Side-chain changes in an antibody Fv modelled against a SirA family protein

A glutamate set among hydrophobic side chains marked the binding site on the target, a SirA family protein from Actinomycetota. All structures and binding effects described here were predicted by a model, and experiments might show otherwise.

Target sequence: MTDNVLTVDCSGLSCPEPALAAKKALTSTKSGIVEVLVDSTTSRDNVLRAGKRACWAGEALERDEGGFRVVFRK

Starting Fv: VH: QVQLVESGGGLVKPGGSLRLSCAASGFTFSKTTMNWVRQAPGKGLEWVGRIRSKSFGGTTDHAAPVKGRFAISRDDSENTLYLQMNSLKTEDTAVYYCTTDGIGRYRSPGPPFLVWGQGTMVTVSS VL: DIQMTQSPSSLSASVGDRVTITCRAGQSIIIYLNWYQQKPGKAPKLLIYASNVLESGVPSRFSGSGSGTDFTLTISSLQREDFATYYCQQNARGYSFGGGTKVEIK

Folding the sequences together gives this model.
Amino acid sequence: MTDNVLTVDCSGLSCPEPALAAKKALTSTKSGIVEVLVDSTTSRDNVLRAGKRACWAGEALERDEGGFRVVFRK
Amino acid sequence: QVQLVESGGGLVKPGGSLRLSCAASGFTFSKTTMNWVRQAPGKGLEWVGRIRSKSFGGTTDHAAPVKGRFAISRDDSENTLYLQMNSLKTEDTAVYYCTTDGIGRYRSPGPPFLVWGQGTMVTVSS
Amino acid sequence: DIQMTQSPSSLSASVGDRVTITCRAGQSIIIYLNWYQQKPGKAPKLLIYASNVLESGVPSRFSGSGSGTDFTLTISSLQREDFATYYCQQNARGYSFGGGTKVEIK
């Protein structure tokens, strides 16, 4: 089953690993939804920036267990 | 075949206690976050709580109406989810479902509820 | 605890009609909105997740739309087997359900 949501779990990773993983996922994905899970506000902002540079509109939401979901849709 | 089977429902008086079980099969239970959802007769769905897999710390969250009265636990060796319900009130009367994305393609924390059991009825009545 | 307001609470429609059900979140949930169908005496069934992604095996007459706070489930041509209650549910911060919409076929 193929779905339109790709989740990149960057929990436990530190800078620059989340932004690098996000960039790789966004540049290899033509369309759909990419969700990146990060632990810090720094990683959240870096992932958002990586998405903007890859021409994906992104938005972040704080997770219940701490950390953030950064969601891109194209 | 993925399957969830709830048991342990019944009639109990207000202030009483009851323990529900959910037997799981057909997926890797120990790696799966599990949920309880309830539905009062003729009413809507209400999330009750969750217990995360051990890899996510095995922690629990509960909805406000049940905090301090209900406790969720799991036995990964028996593939079983539990709901301990204490200090029961008449408003706790409902069908109780266990749910999981269990085998789902959606691996994010907080996934949609893909797999559901058939439910077990709890009636709290004086 | 994100409040979910679903409307209408019930509706009656004929086979072939286009049916629209709405769901409003009390705060932004981005795309984290799911739709479930529940027939009498049965457990709910996932129809749509992430606002508009159709779950495998769900007929294409079902569609979802929206982001942020306002979401819609549409059944483009209602069938007899679509008699059911439909629930929205957010999974952005914890879980909460809308109050449900009962669809009756006339």

Numbering is sequential along each chain, not by antibody convention. Binder residues are labelled heavy or light, and all others belong to the target. In the starting design, light Tyr32 hydrogen-bonded to that glutamate, Glu35, while light Ile30 and Ile31 lay against nearby strands and heavy Arg50 paired with Asp64 in a loop. Each mutant was made from, and compared with, the best design so far.

The first mutant combined heavy R50D/P109R with light V53M. Heavy Arg50 had formed the salt bridge with Asp64, heavy Pro109 had grazed Leu37, Arg63, Glu65 and Arg69, and light Val53 had brushed Val5 and Ile33. A large predicted loss followed, with no reliable binding pose. An aspartate facing Asp64 would replace attraction with repulsion, although the other changes may have contributed.

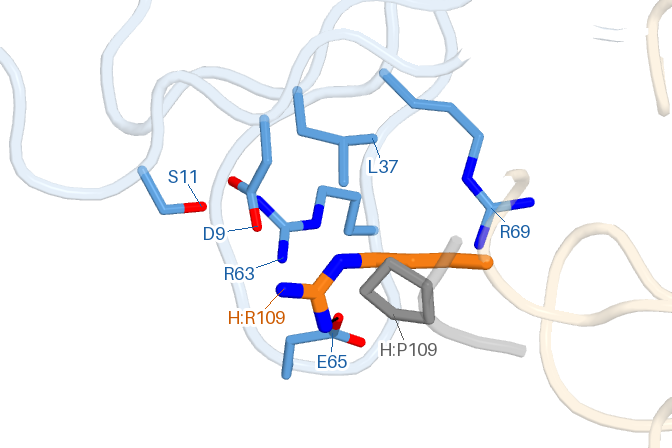
Heavy P109R near target Leu37, Arg63, Glu65 and Arg69, with the old side chain in gray, the new one in orange and target residues in blue. Throughout, dashed lines are the polar contacts of just the one model drawn; the discussion ignores those that don't recur across predictions.

Heavy R50M/R105T with light Y49I replaced the partner of Asp64, an arginine without steady target contact, and a framework tyrosine that skimmed Val5. This set was expected to reduce affinity sharply, and the complex could not be modelled with confidence. Methionine is long but uncharged, so loss of the salt bridge was a plausible cause.

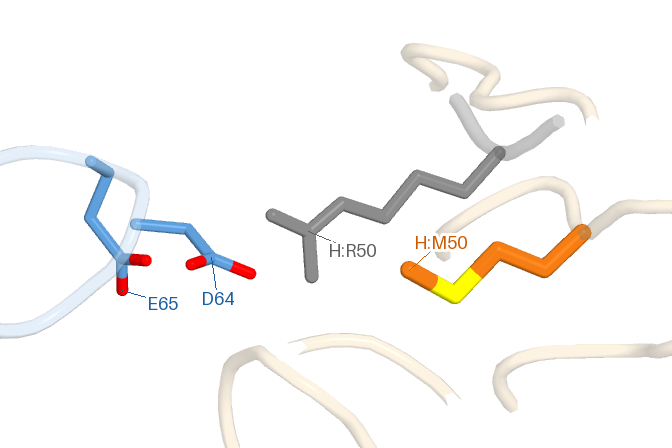
Heavy R50M beside target Asp64 and Glu65.

Next came heavy Y106L with light N91D/G94S. Heavy Tyr106 had no stable contact, whereas light Asn91 and Gly94, in CDR-L3, made backbone hydrogen bonds to Arg69 and Asp64, respectively. Predicted binding was essentially unchanged, and the starting design was retained. Both bonds survived, probably because main-chain bonds can tolerate different side chains, although heavy Ser108 lost its hydrogen bond to Glu35.

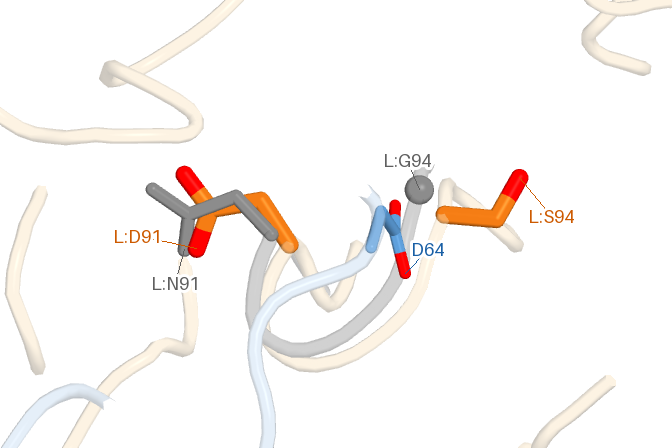
Light N91D/G94S with target Asp64.

Heavy R50N was tested with light I30K/G94H. Heavy Arg50 and light Gly94 had both held Asp64, and light Ile30, in CDR-L1, had rested on Glu59 and Val71. The model gave a large predicted loss and no trustworthy pose. Removing the salt bridge while placing a charge against hydrophobic Val71 may have weakened separate parts of the interface at once.

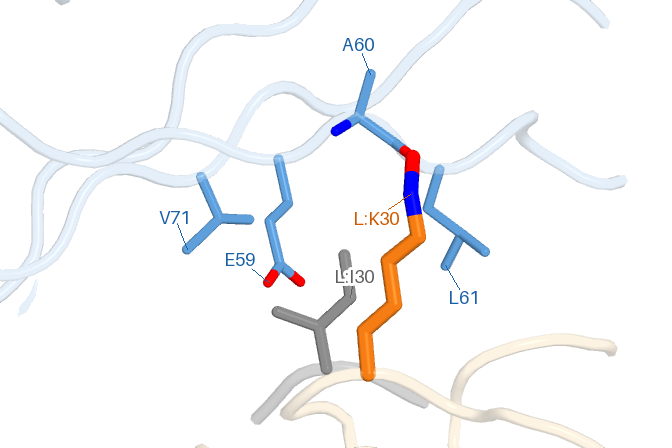
Light I30K near target Glu59, Ala60, Leu61 and Val71.

Heavy G110W with light I30Y/Y32K altered a glycine that grazed Arg69, the isoleucine on Glu59 and Val71, and the tyrosine that bonded to Glu35 while packing against it, Leu61, Arg69 and Val71. Affinity was expected to fall steeply, and no dependable pose emerged. Lysine could in principle pair with Glu35 but lacks a flat ring for packing, and the new aromatic residues may also have crowded the site.

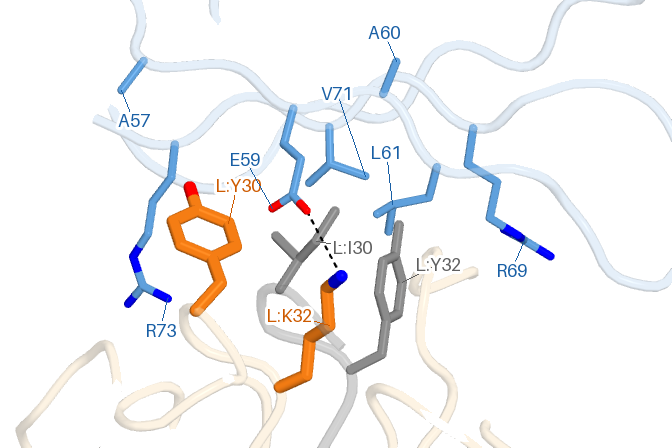
Light I30Y/Y32K among target Glu59, Leu61, Arg69 and Val71.

Light Y32E changed only the tyrosine lying against Glu35, Leu61, Arg69 and Val71. The result was a large predicted loss, with the Fv no longer placed reliably. Glutamate would bring a like charge toward Glu35 and cover the hydrophobic residues poorly.

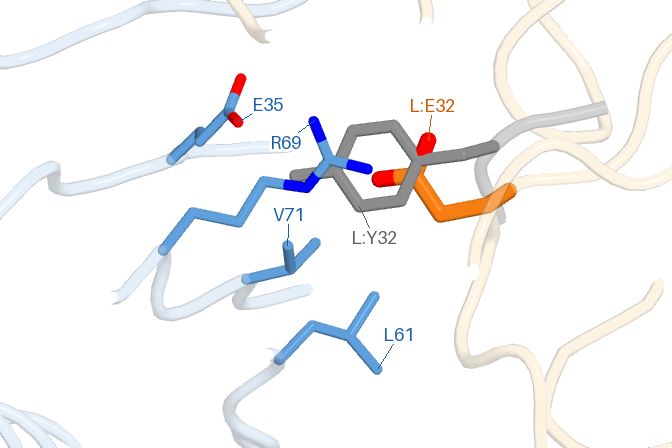
Light Y32E facing target Glu35, Leu61, Arg69 and Val71.

In heavy F56K/P111F with light N52T, neither heavy residue had held a steady contact, and light Asn52 had only brushed Arg73. The combination produced a predicted gain and became the best design so far. Light Thr52 lay at the margin of Asp3 and Ile33, heavy Phe111 had no steady contact, and heavy Lys56 approached the like-charged Arg63. A new hydrogen bond from light framework Ser67 to Arg73 may have helped, but no single change could be credited.

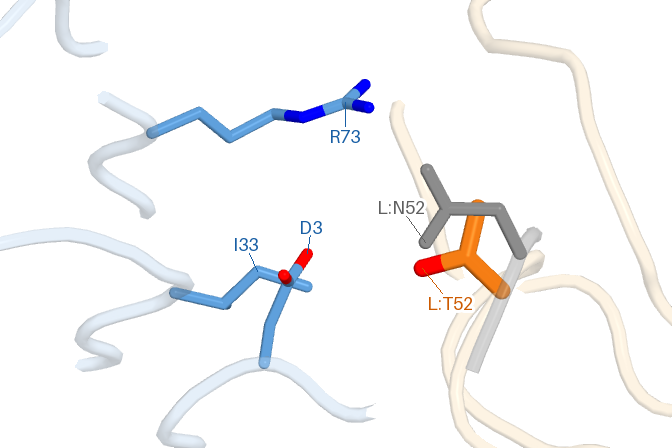
Light N52T near target Asp3, Ile33 and Arg73.

On this background, light Y32Q put a neutral amide in place of the ring that bonded to Glu35 and covered Leu61, Arg69 and Val71. It was expected to reduce affinity greatly and yielded no credible pose. Because glutamine can donate hydrogen bonds and carries no charge, repulsion alone seemed insufficient to explain the sensitivity of this position. The ring's shape and reach probably mattered.

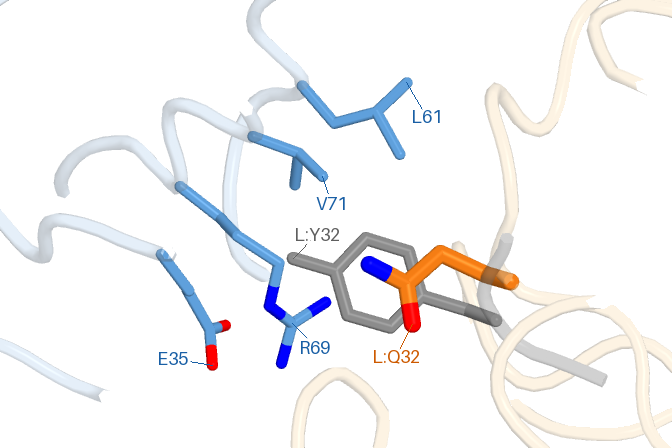
Light Y32Q facing target Glu35, Leu61, Arg69 and Val71.

Heavy R52S/S108L was then combined with light G94R. Heavy Arg52 had skimmed Asp64 and Glu65, heavy Ser108 by now lacked a steady contact, and light Gly94 bonded to Asp64 through its backbone. These changes were expected to enhance affinity, and all were carried forward. Light Arg94 kept the backbone bond, while neither new heavy residue engaged the target steadily. Positive charge near Asp64 may have been useful, but the contacts did not explain the gain.

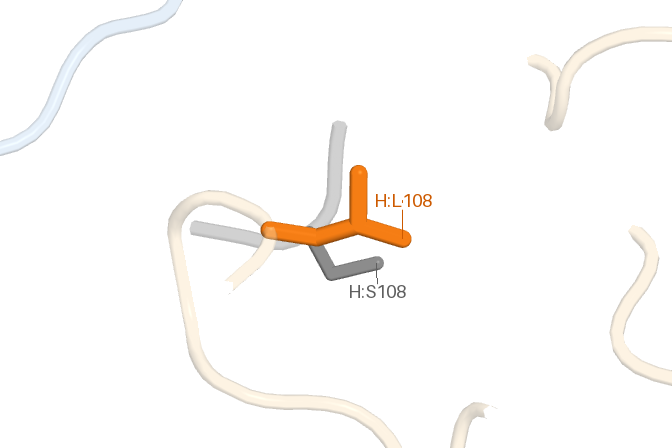
Heavy S108L, with no target residue close enough to be drawn.

Heavy G110K added a long cationic side chain to a CDR-H3 glycine whose backbone now hydrogen-bonded to Glu35. This gave a predicted loss. The lysine formed a salt bridge with Asp64 but also pressed against positively charged Arg69, and the Glu35 bond disappeared. Heavy Arg50 no longer packed against Asp64, and light Asn91 lost its bond to Arg69. The new ion pair apparently cost more than it supplied.

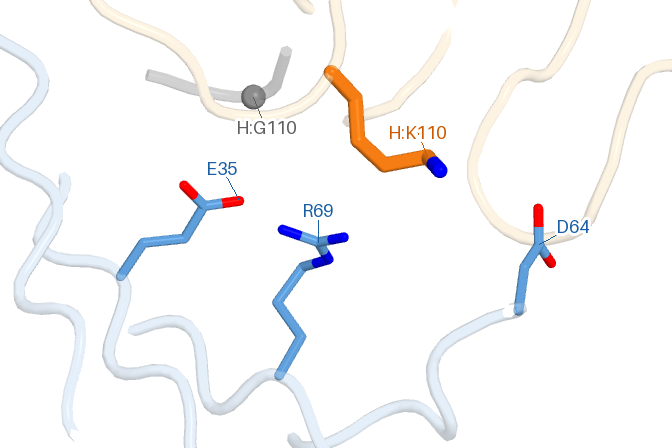
Heavy G110K with target Glu35, Asp64 and Arg69.

Light R94S shortened the recently introduced arginine, whose backbone bonded to Asp64. Predicted affinity declined, so arginine was kept. Serine made the same backbone bond, leaving the difference unexplained by direct contacts. A longer-range attraction between arginine and the acidic loop was one possibility, consistent with the earlier mutant containing light G94S having brought no gain.

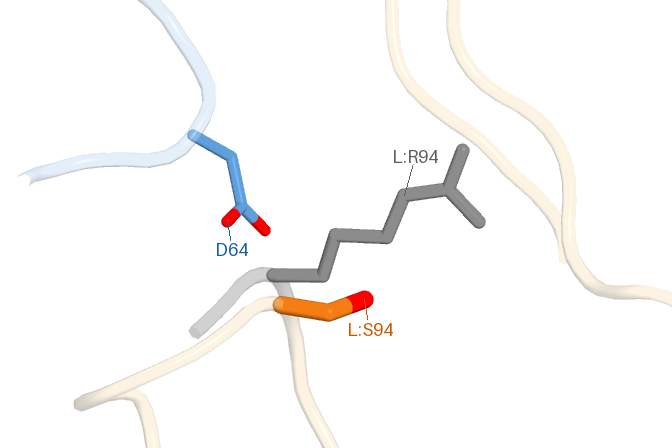
Light R94S beside target Asp64.

Heavy R50H with light T52I/R94K replaced both arginines that engaged Asp64 and a threonine that grazed Ile33. The outcome was a predicted loss. Light Ile52 now packed against Ile33 and light Lys94 preserved the backbone bond, but heavy His50 made no steady contact. Histidine is shorter than arginine and mostly neutral, so the missing salt bridge probably outweighed any benefit of the added packing.

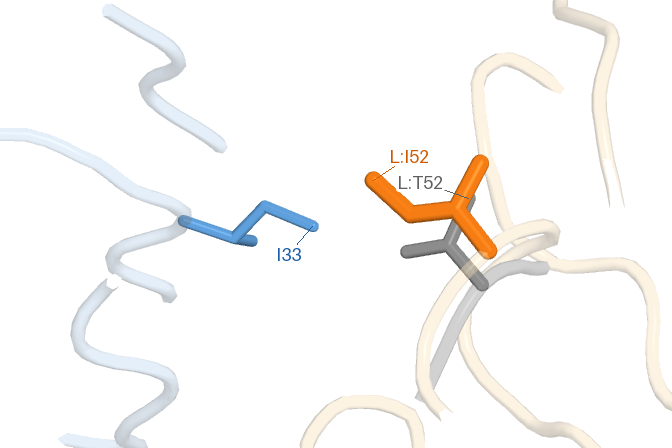
Light T52I beside target Ile33.

Heavy R50Y was paired with light I31F/A92G. Heavy Arg50 had packed and paired with Asp64, light Ile31 had rested on Arg73, and light Ala92 had lightly touched Leu61, Glu62, Asp64 and Arg69. The predicted loss was large, and the pose became uncertain. Besides the removal of the charge, a bulkier CDR-L1 and a more flexible CDR-L3 could each have disturbed the fit.

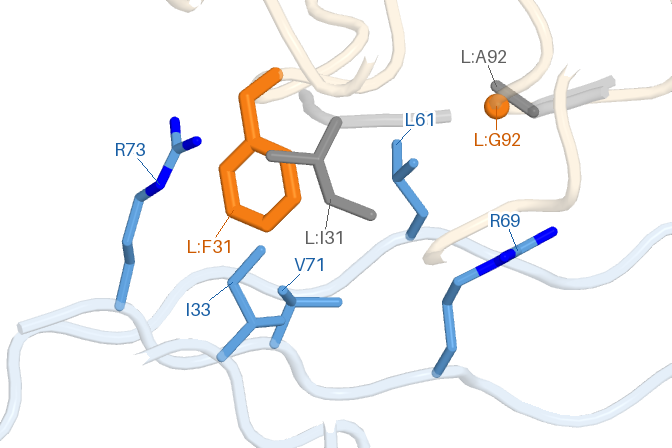
Light I31F/A92G near target Ile33, Leu61, Arg69, Val71 and Arg73.

Heavy R50N/F111Y with light R94K again changed both arginines at Asp64, together with a phenylalanine that by this stage packed against Leu37. The mutant was expected to reduce affinity. Light Lys94 retained the backbone bond, but heavy Asn50 and Tyr111 both lacked steady contacts. Loss of the salt bridge and of hydrophobic packing offered a likely explanation. Lysine at light position 94 could not be judged separately, since it appeared only where heavy Arg50 had been replaced.

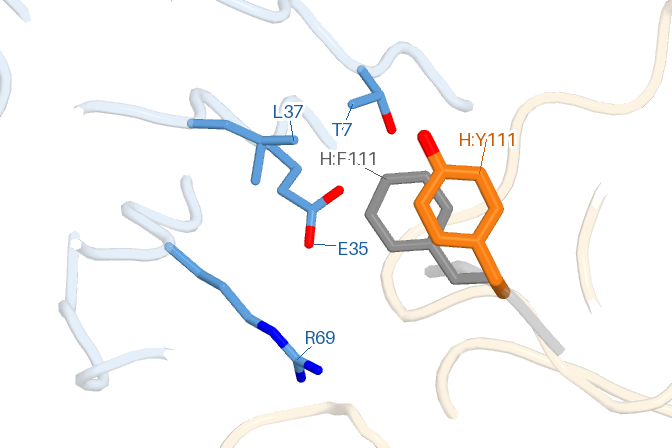
Heavy F111Y near target Thr7, Glu35, Leu37 and Arg69.

Heavy G110D with light Y32I/R93L altered the glycine and tyrosine that each bonded to Glu35, plus an arginine at the fringe of Asp64. A large predicted loss resulted, without a convincing pose. Isoleucine is hydrophobic but cannot reproduce the tyrosine's ring or hydroxyl, and aspartate would add negative charge near Glu35. Either might have been responsible.

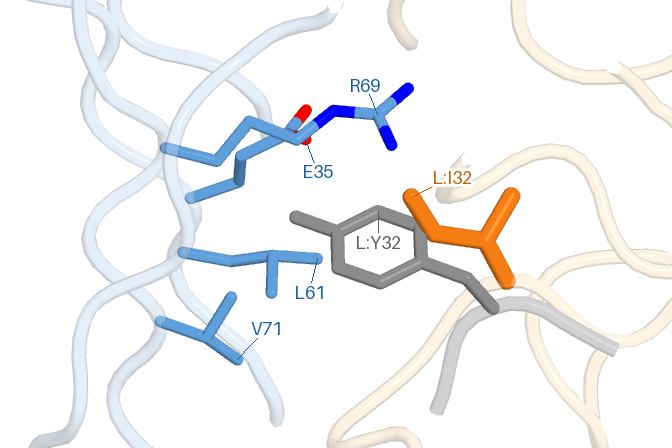
Light Y32I, laid onto the earlier design's pose, with target Glu35, Leu61, Arg69 and Val71.

Heavy P109F replaced a CDR-H3 proline that had come to lie on Val5 and Leu6. This single change gave a predicted gain and became the best design so far. The phenylalanine packed against Val5, Ile33 and Glu35 and formed a backbone hydrogen bond to Glu35, while neighboring heavy Leu108 settled on Thr7. The ring probably covered this partly hydrophobic surface more fully, and removing proline also frees a backbone amide to donate a hydrogen bond.

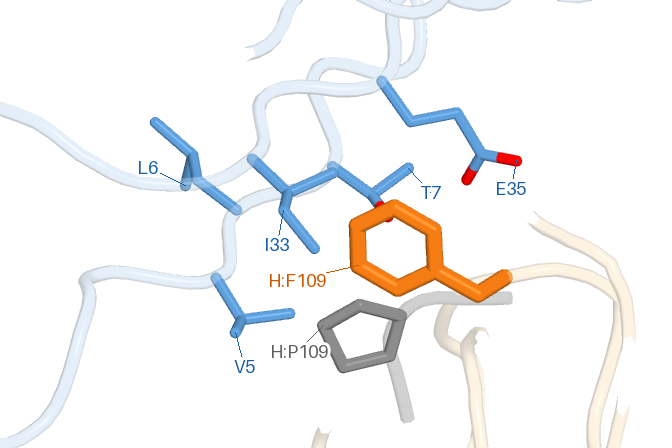
Heavy P109F among target Val5, Leu6, Thr7, Ile33 and Glu35.

Heavy L108V/F109P with light A50E changed the leucine on Thr7, the phenylalanine on Val5, Ile33 and Glu35, and an alanine that brushed Ile33. Predicted affinity dropped sharply. Heavy Val108 shifted to Leu37, heavy Pro109 merely grazed Arg63, Glu65 and Arg69, and light Glu50 sat near the like-charged Glu35. Light Ile31 gained packing on Ile33, but light Ala92 lost a backbone bond to Arg69. Displacement of CDR-H3 and charge repulsion probably both contributed.

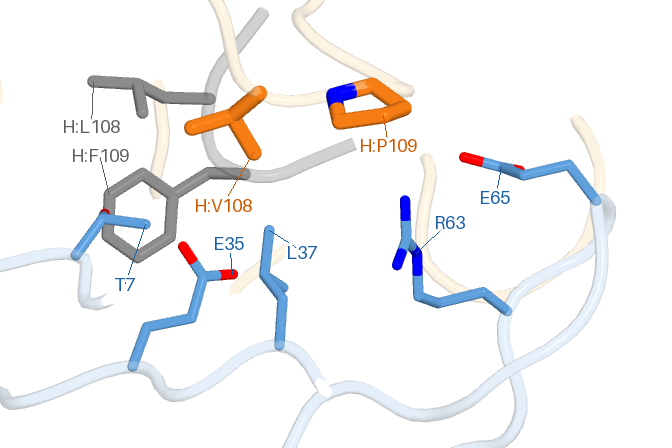
Heavy L108V/F109P, with the previous binder laid onto the new pose, near target Thr7, Glu35, Leu37, Arg63 and Glu65.

The best design overall carried heavy R52S/F56K/S108L/P109F/P111F and light N52T/G94R. It showed a large predicted gain over the start, although its interface was modelled with only moderate confidence.

Final Fv: VH: QVQLVESGGGLVKPGGSLRLSCAASGFTFSKTTMNWVRQAPGKGLEWVGRISSKSKGGTTDHAAPVKGRFAISRDDSENTLYLQMNSLKTEDTAVYYCTTDGIGRYRLFGFPFLVWGQGTMVTVSS VL: DIQMTQSPSSLSASVGDRVTITCRAGQSIIIYLNWYQQKPGKAPKLLIYASTVLESGVPSRFSGSGSGTDFTLTISSLQREDFATYYCQQNARRYSFGGGTKVEIK

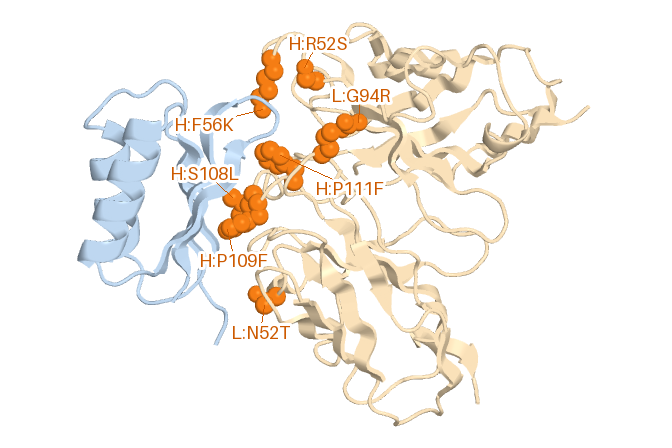
The whole final complex, with the target in pale blue, the binder in pale orange and side chains that differ from the start as orange spheres.

For this target, the predictions favored aromatic side chains around Glu35: tyrosine at light 32, bonding to it and covering Leu61, Arg69 and Val71, and phenylalanine at heavy 109, covering Val5 and Ile33. Aliphatic residues completed the packing, with light Ile30 on Glu59, Ala60, Leu61 and Val71, light Ile31 on Arg73, light Val53 on Val5 and heavy Leu108 on Thr7, though none was tested alone. At Asp64, the models favored arginine at heavy 50, replaced only in combinations but always with a predicted loss, and arginine over serine at light 94. They also preserved backbone bonds from light 91 and 92 to Arg69 and from light 94 to Asp64, along with the bond from light Ser67 to Arg73. They argued against acidic groups near Glu35 or Asp64, against giving up the ring of light Tyr32, and against enlarging heavy Gly110, even to gain a salt bridge.